The binder covers a surface where a helix bearing both basic and hydrophobic side chains lies beside a strand histidine and loops rich in isoleucine and proline. This surface belongs to a biotin carboxylation domain-containing protein from Bilateria, possibly represented here by a single domain.

Target sequence: MDAKCVFFCYIGRSKIEKVLIANRGEIACRVMRTAKKMGVQSVAVYSEADRNSMHVSLADEAYLIGPAASQQSYLRGDKILQVAKESGAQAVHPGYGFLSENTEFAELCKKENIIFIGPPSSAIRDMGIKR

Starting 71-residue minibinder: QKSSFKKKAKYLWQKDLSQDELTKNLKKLINNEEDFVFAFFFLVLFEELREKGYSSEDAEKKIARFFALWQ

Here is the predicted structure of the unmutated complex.
């Protein structure tokens, strides 16, 4: 038995098997390619304007989350977490932009027992990353 | 004491491995959620830096800065 697999089970999850990508376009496709190489299924979210985008077709699953405006779609952390729960995704990768530097979203993921794939929220706050 | 995973991961980044080789080696080192998050985040970042034309050396420098900030 692989000791790494057993250790993962001990911390409450046997393995991270599904990741939601909270982004679109080139960065979302890149995250999905990495997920595939790591043996992890990908969940896309998309706005109405991005229904036919490459990242939607590349993902293992895809969910509509709102209209074209990002404030009503890719910036809706509540809807993204709802999709994570519905799809069974155990983690969210925000890519860059949108919610990737949002400390509150990173903390909400932790509260909801969804892994945020990014630096700890304290590091996000300390980095002072420009937009 | 700092995670041995980050130390081993930093060593692997410096070896000029292909993205596939790097991914394979990092997967073997993952022992917990924090290792997974770190590996996934940096694999995506490294691929992006390579695709945007950064040399392996320049990409490694940028990644090393993020390693330092992750603490």
């Amino acid at each position: 038995m692989d000791a790494k697999c057993v250790f993962f089970c001990y911390i409450g999850r046997s393995k991270i098997e599904k990741v939601l990508i909270a982004n679109r376009g080139e960065i979302a496709c890149r995250v999905m390619r990495t997920a595939k190489k790591m043996g992890v299924q990908s969940v896309a979210v998309y706005s109405e304007a991005d229904r036919n985008s490459m990242h939607v077709s590349l993902a293992d699953e895809a969910y509509l989350i709102g209209p074209a405006a990002s404030q009503q779609s890719y910036l809706r952390g509540d809807k993204i977490l709802q999709v994570a729960k519905e799809s069974g995704a155990q983690a969210v990768h925000p890519g860059y932009g949108f919610l990737s530097e949002n400390t509150e979203f990173a903390e909400l993921c932790k509260k909801e027992n969804i892994i945020f794939i990014g630096p700890p929220s304290s590091a996000i706050r300390d980095m002072g990353i420009k937009r | 004491q700092k995670s041995s995973f980050k130390k081993k991961a930093k060593y692997l980044w410096q070896k000029d491995l292909s993205q596939d080789e790097l991914t394979k080696n990092l997967k073997k080192l993952i022992n917990n959620e924090e290792d997974f998050v770190f590996a996934f985040f940096f694999l995506v970042l490294f691929e992006e830096l390579r695709e945007k034309g950064y040399s392996s050396e320049d990409a490694e420098k940028k990644i090393a800065r993020f390693f330092a900030l992750w603490q």

All structures and binding changes described here are computational predictions, not experimental observations.

The binder's third helix supplies most of the starting interface. Its Phe36, Val37 and Phe40 meet largely hydrophobic side chains, while Glu47 and Glu51 form salt bridges with target arginines. Each round modifies the current lead, initially this design.

In round 1, p.Lys27Trp + p.Phe40His + p.Leu69Phe is predicted to impair binding severely. The model cannot place the binder reliably, so the new contacts are unknown. Polar histidine may suit the pocket around target Val31, Met38 and Ile117 poorly, but the other swaps could also contribute.

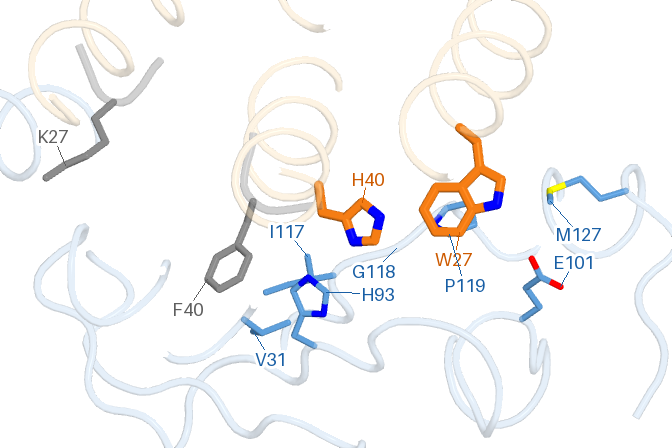
The swaps p.Phe40His + p.Lys27Trp, old side chains gray and new ones orange, with target residues including Val31, His93 and Ile117 in blue. Dashes in these pictures mark polar contacts in a single prediction; the text goes by what most predictions agree on, which may be fewer bonds.

Round 2, p.Lys27Met + p.Asn32Ser + p.Trp70Phe, is expected to enhance affinity greatly and becomes the current lead. Binder Met27 gives up lysine's hydrogen bond to the target Lys37 backbone but stays against target Met38, plausibly a better neighbour for an uncharged chain. Binder Phe70 keeps target Gly118 and Pro119 while releasing Pro120, and Ser32 has no lasting partner. No single swap can be credited.

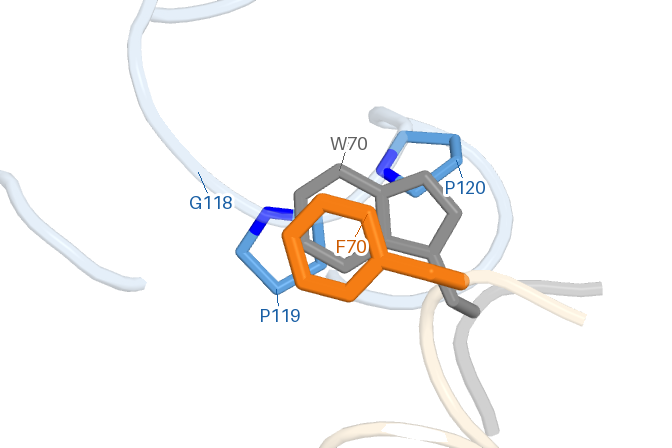
The swap p.Trp70Phe beside target Gly118, Pro119 and Pro120.

With p.Gln1Ser + p.Thr23Val + p.Phe41Asn, the round 3 design is more likely to bind, by the model, and all three swaps are carried forward. Where binder Phe41 rested on target Gly118, Asn41 hydrogen-bonds to target His93, a polar pairing that may explain the gain. Binder Val23 keeps threonine's partners, and Ser1 stays free. The binder also shifts, bringing Met27 and Phe36 onto target Cys9, and Ile30 onto target Ile11.

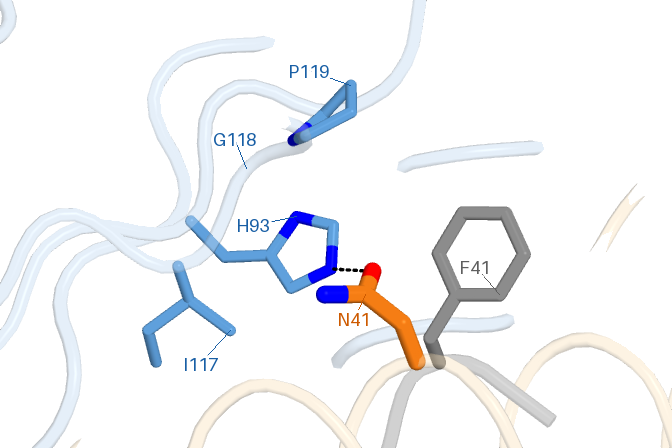
The swap p.Phe41Asn with target His93, Ile117 and Gly118.

Round 4, p.Glu21Asp + p.Glu33Gln + p.Val37Ile, leaves predicted binding about the same, so the current lead stands. Binder Gln33 additionally reaches target Ile11, and the larger Ile37 reaches target Ile115, while Asp21 remains outside the interface. Binder Leu69 loses target Ala123, perhaps offsetting the added packing.

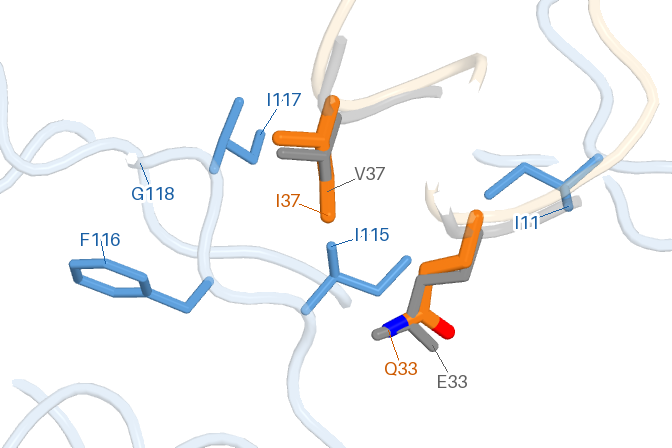
The swaps p.Val37Ile + p.Glu33Gln with target Ile11, Ile115 and Ile117.

In round 5, p.Asp16Gln + p.Phe40Met + p.Glu47Asp has little effect on expected affinity and is not adopted. Binder Met40 loses target Val31 and Thr34 but retains Ala35, Met38, His93 and Ile117, suggesting that a flexible hydrophobic chain can replace the ring. The shorter Asp47 still pairs with target Arg30 and Arg33.

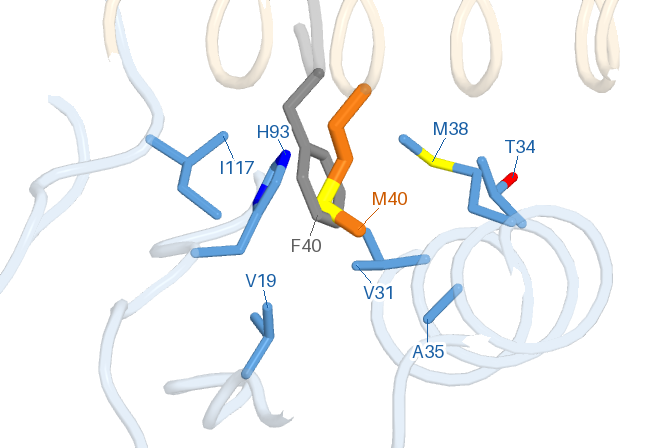
The swap p.Phe40Met among target Val31, Met38 and Ile117.

The round 6 combination, p.Glu33Leu + p.Glu47Asp + p.Glu48Met, is expected to reduce affinity sharply. In a shifted pose, binder Leu33 adds contact with target Ile16, and Met48 with target Ile27 and Ile129. Since Asp47 was tolerated before, suspicion falls on the two lost acids, particularly Glu48 beside the target's positive Arg30.

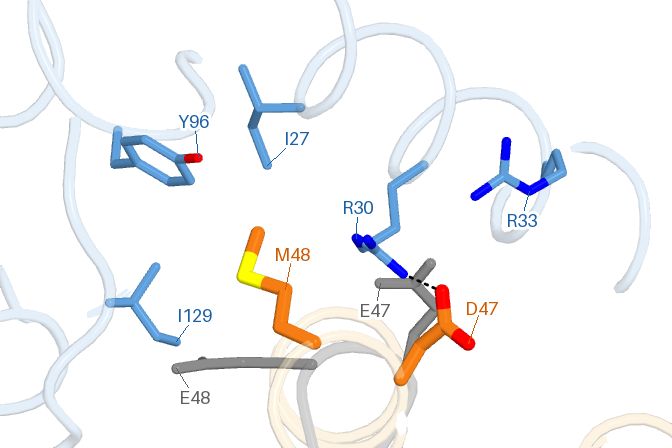
The swaps p.Glu47Asp + p.Glu48Met near target Ile27, Arg30 and Arg33, with the old binder overlaid on the new pose.

Round 7 introduces p.Phe36His + p.Phe40Ile + p.Phe70Leu, and the design is far less likely to bind, by the model. Binder His36 hydrogen-bonds to the target Ile16 backbone but abandons target Cys9, Ile11, Met38, Ile115 and Ile117. Ile40 retains only target Met38 and Ile117, and Leu70 merely grazes the target prolines. The shifted interface seems to lose more hydrophobic packing than a hydrogen bond can repay.

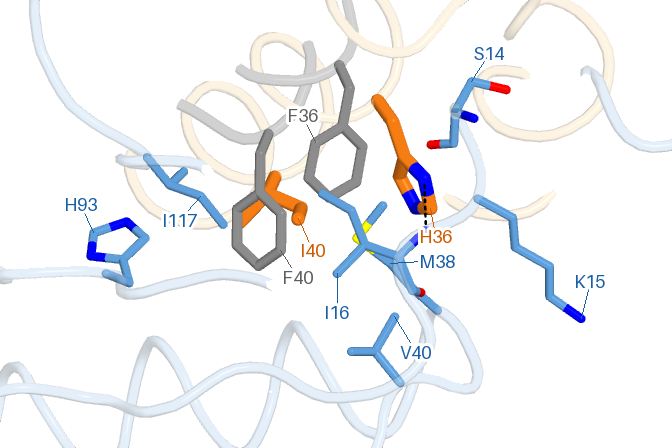
The swaps p.Phe36His + p.Phe40Ile with target Ile16, Met38 and Ile117.

For p.Ile30Phe + p.Glu33Gln + p.Arg65Leu, in round 8, binding is predicted to be heavily impaired. No dependable bound structure emerges. Gln33 was tolerated earlier, so the ring at binder position 30 may crowd target Ile11, or replacing Arg65, which had no stable target partner, may disturb the binder itself.

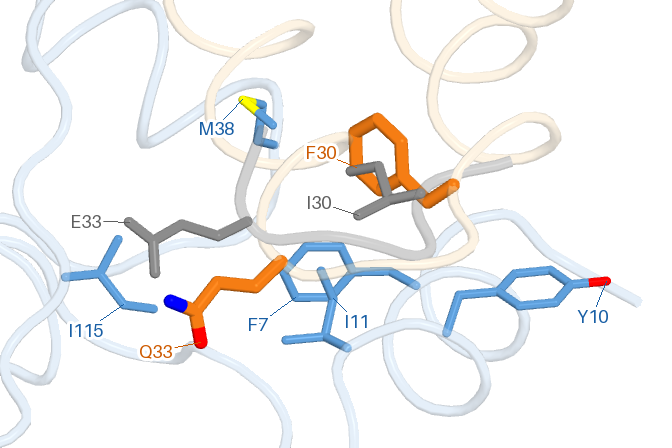
The swaps p.Ile30Phe + p.Glu33Gln with target Tyr10, Ile11 and Ile115.

Round 9, p.Ile30Tyr + p.Glu33Leu + p.Leu43Ser, is expected to reduce affinity substantially, and the binder's placement is again uncertain. Small, polar serine probably cannot reproduce the packing of binder Leu43 against target Met38, although the aromatic at position 30 and the loss of Glu33 are also suspects.

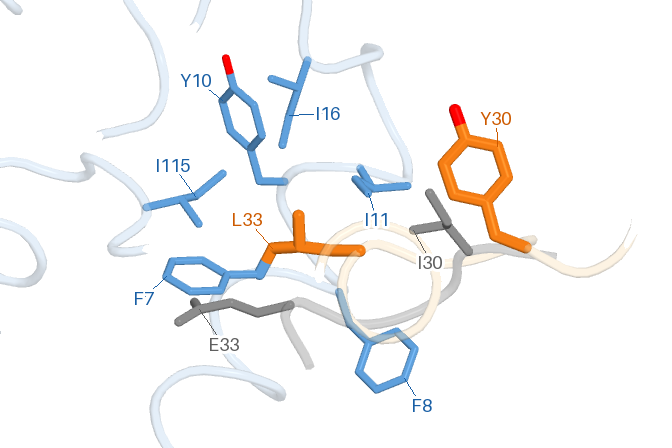
The swaps p.Glu33Leu + p.Ile30Tyr with target Ile11, Ile16 and Ile115.

With p.Glu33Gln + p.Val37Ile + p.Phe40Met, the round 10 design is about as likely to bind as the current lead, by the model, and does not replace it. Binder Ile37 again adds target Ile115, while Met40 gives up target Val31 and Thr34. These conservative swaps appear compatible but bring no joint benefit.

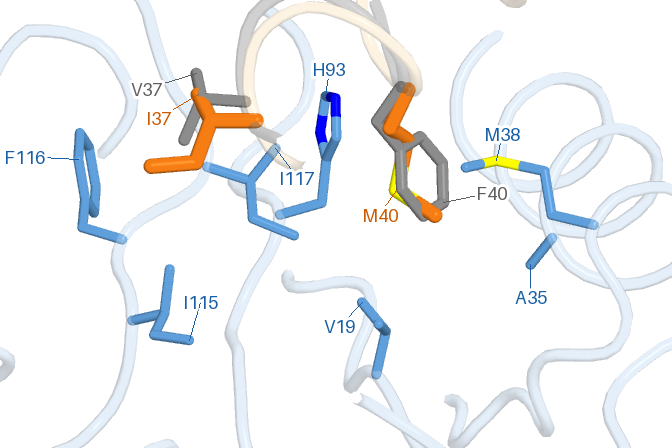
The swaps p.Phe40Met + p.Val37Ile with target Met38, Ile115 and Ile117.

In round 11, p.Asp20Glu + p.Phe40Leu + p.Val44Ile is predicted to impair binding. Binder Glu20 keeps its charge yet loses the salt bridge to target Lys37, and Leu40 no longer reaches target Val31 or Ala35. Ile44 gains target His93, apparently too little compensation.

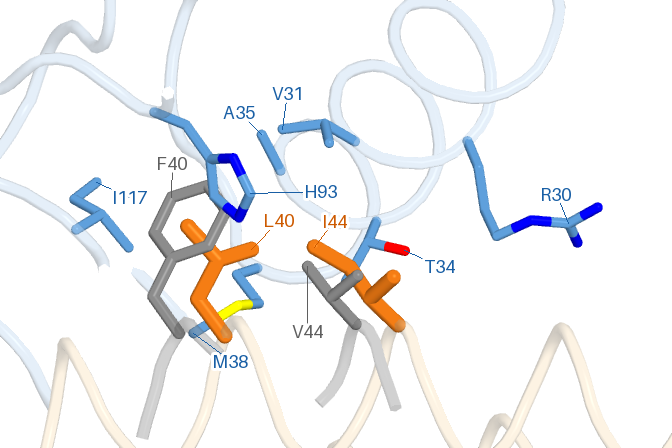
The swaps p.Phe40Leu + p.Val44Ile with target Val31, Thr34 and His93.

Round 12 brings p.Val37Thr + p.Phe40Met + p.Asn41Met, which is expected to reduce affinity greatly. The pose shifts, and binder Met41 lies against target Ile117, Gly118 and Pro119 instead of hydrogen-bonding to His93. With Met40 tolerated elsewhere, that lost bond is a plausible cause, as is the more polar Thr37 against target Ile117.

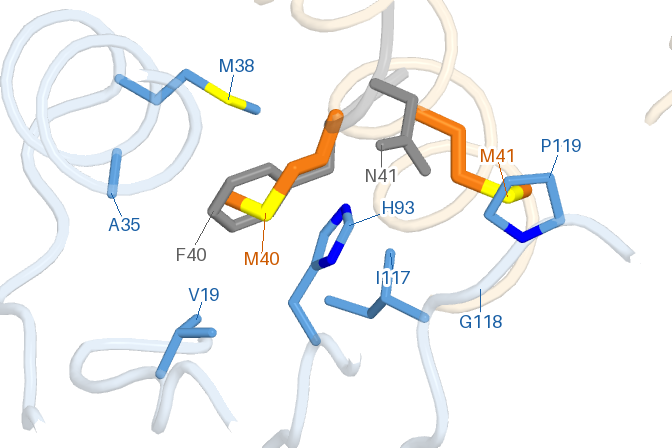
The swaps p.Phe40Met + p.Asn41Met with target His93, Gly118 and Pro119.

After p.Ser32Ile + p.Glu48Asp + p.Leu69Thr, in round 13, the design is much less likely to bind, by the model. The contacts do not explain this well: binder Asp48 gains a salt bridge to target Arg30, Thr69 keeps target Ala123, and Ile32 only brushes target Phe7 and Tyr10. Contacts with target Cys9 and Ile11 are lost, but that also happens in neutral rounds.

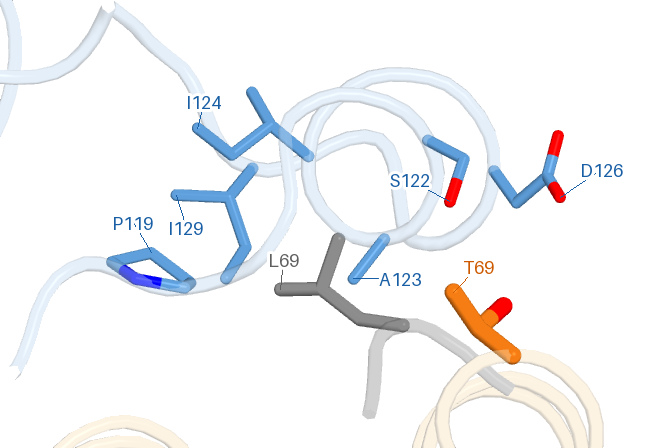
The swap p.Leu69Thr with target Pro119, Ala123 and Ile124.

Round 14, p.Asp20Ser + p.Phe40Met + p.Asp58Arg, leaves expected affinity essentially unchanged and is set aside. Binder Met40 packs as before, and Arg58 stays off the target. Ser20 forfeits the salt bridge to target Lys37, but in the shifted pose binder Gln19 hydrogen-bonds to that lysine and Glu33 pairs with target Arg13, possibly compensating.

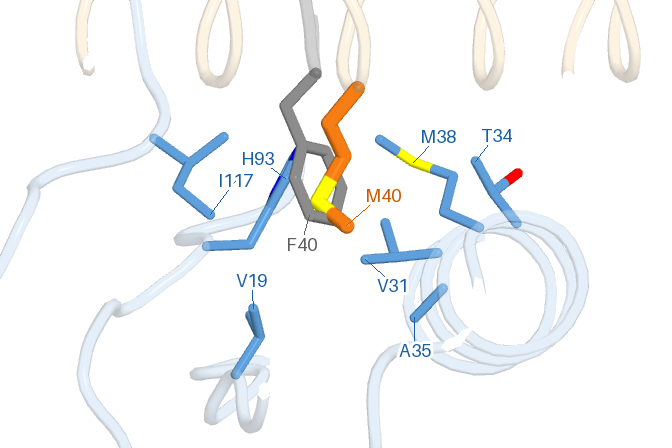
The swap p.Phe40Met with target Ala35, Met38 and His93.

In round 15, p.Ile30Tyr + p.Phe36Val + p.Glu47Tyr is predicted to impair binding drastically. Without a trustworthy model of the complex, only the old contacts offer clues. Valine is probably too small to span the patch beneath binder Phe36, and tyrosine cannot replace the charge that Glu47 presents to target Arg30 and Arg33.

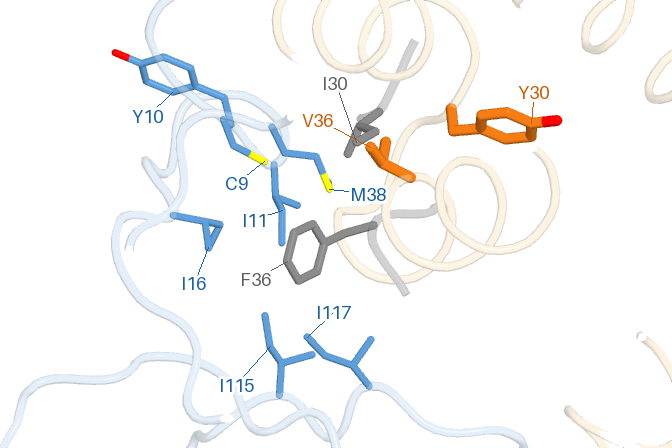
The swaps p.Phe36Val + p.Ile30Tyr near target Cys9, Ile11 and Ile16, with the variant overlaid on the earlier pose.

The round 16 set, p.Phe40Met + p.Asn41Val + p.Arg65Lys, is expected to reduce affinity. The binder shifts, its Val41 touching target Ile117 and its Lys65 skimming target Glu101 and Met127. As in round 12, the hydrogen bond to target His93 disappears, strengthening the inference that Asn41 matters.

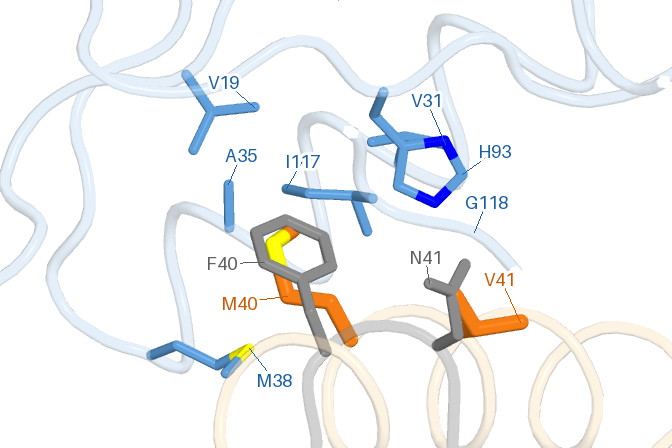
The swaps p.Phe40Met + p.Asn41Val with target Met38, His93 and Ile117.

With p.Asn31Tyr + p.Ala68Val + p.Leu69Phe, the round 17 design is less likely to bind, by the model. Binder Tyr31 forms a main-chain hydrogen bond with target Gly12, but Phe69 loses leucine's contact with target Ala123, and Val68 finds no partner. The bulkier pair may seat the binder's fourth helix less well.

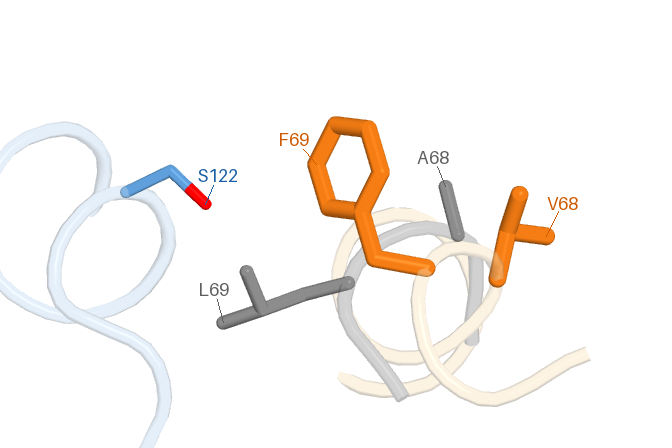
The swaps p.Leu69Phe + p.Ala68Val near target Ser122, with the old binder overlaid on the new pose.

The best design overall is that of round 3, carrying p.Gln1Ser + p.Thr23Val + p.Lys27Met + p.Asn32Ser + p.Phe41Asn + p.Trp70Phe. Its interface is modelled with confidence, and its predicted binding is greatly improved over the start.

Final sequence: SKSSFKKKAKYLWQKDLSQDELVKNLMKLINSEEDFVFAFNFLVLFEELREKGYSSEDAEKKIARFFALFQ

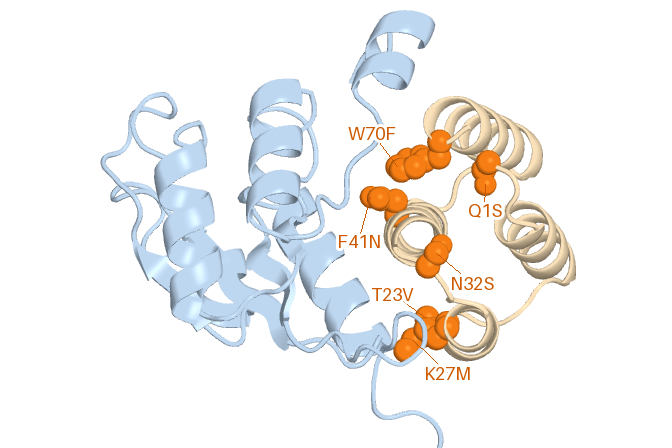
The whole final complex, target pale blue and binder pale orange, with side chains that differ from the start as orange spheres.

Against this target, the predictions favor a binder helix with a hydrophobic centre: phenylalanine at 36, phenylalanine or methionine at 40, and aliphatic residues at 37, 43 and 44. Alongside these, they favor Asn41 for hydrogen bonding to target His93, and acids at binder positions 47, 48 and 51 near target Arg30 and Arg33. Binder Val23, Met27, Ile30, Leu69 and Phe70 supply the surrounding packing. Although no swap is tested alone, the predictions argue against smaller or polar replacements at 36, histidine or branched chains at 40, hydrophobic residues at 41, aromatics at 30, leucine at 33, and removing the acids that face the target's arginines.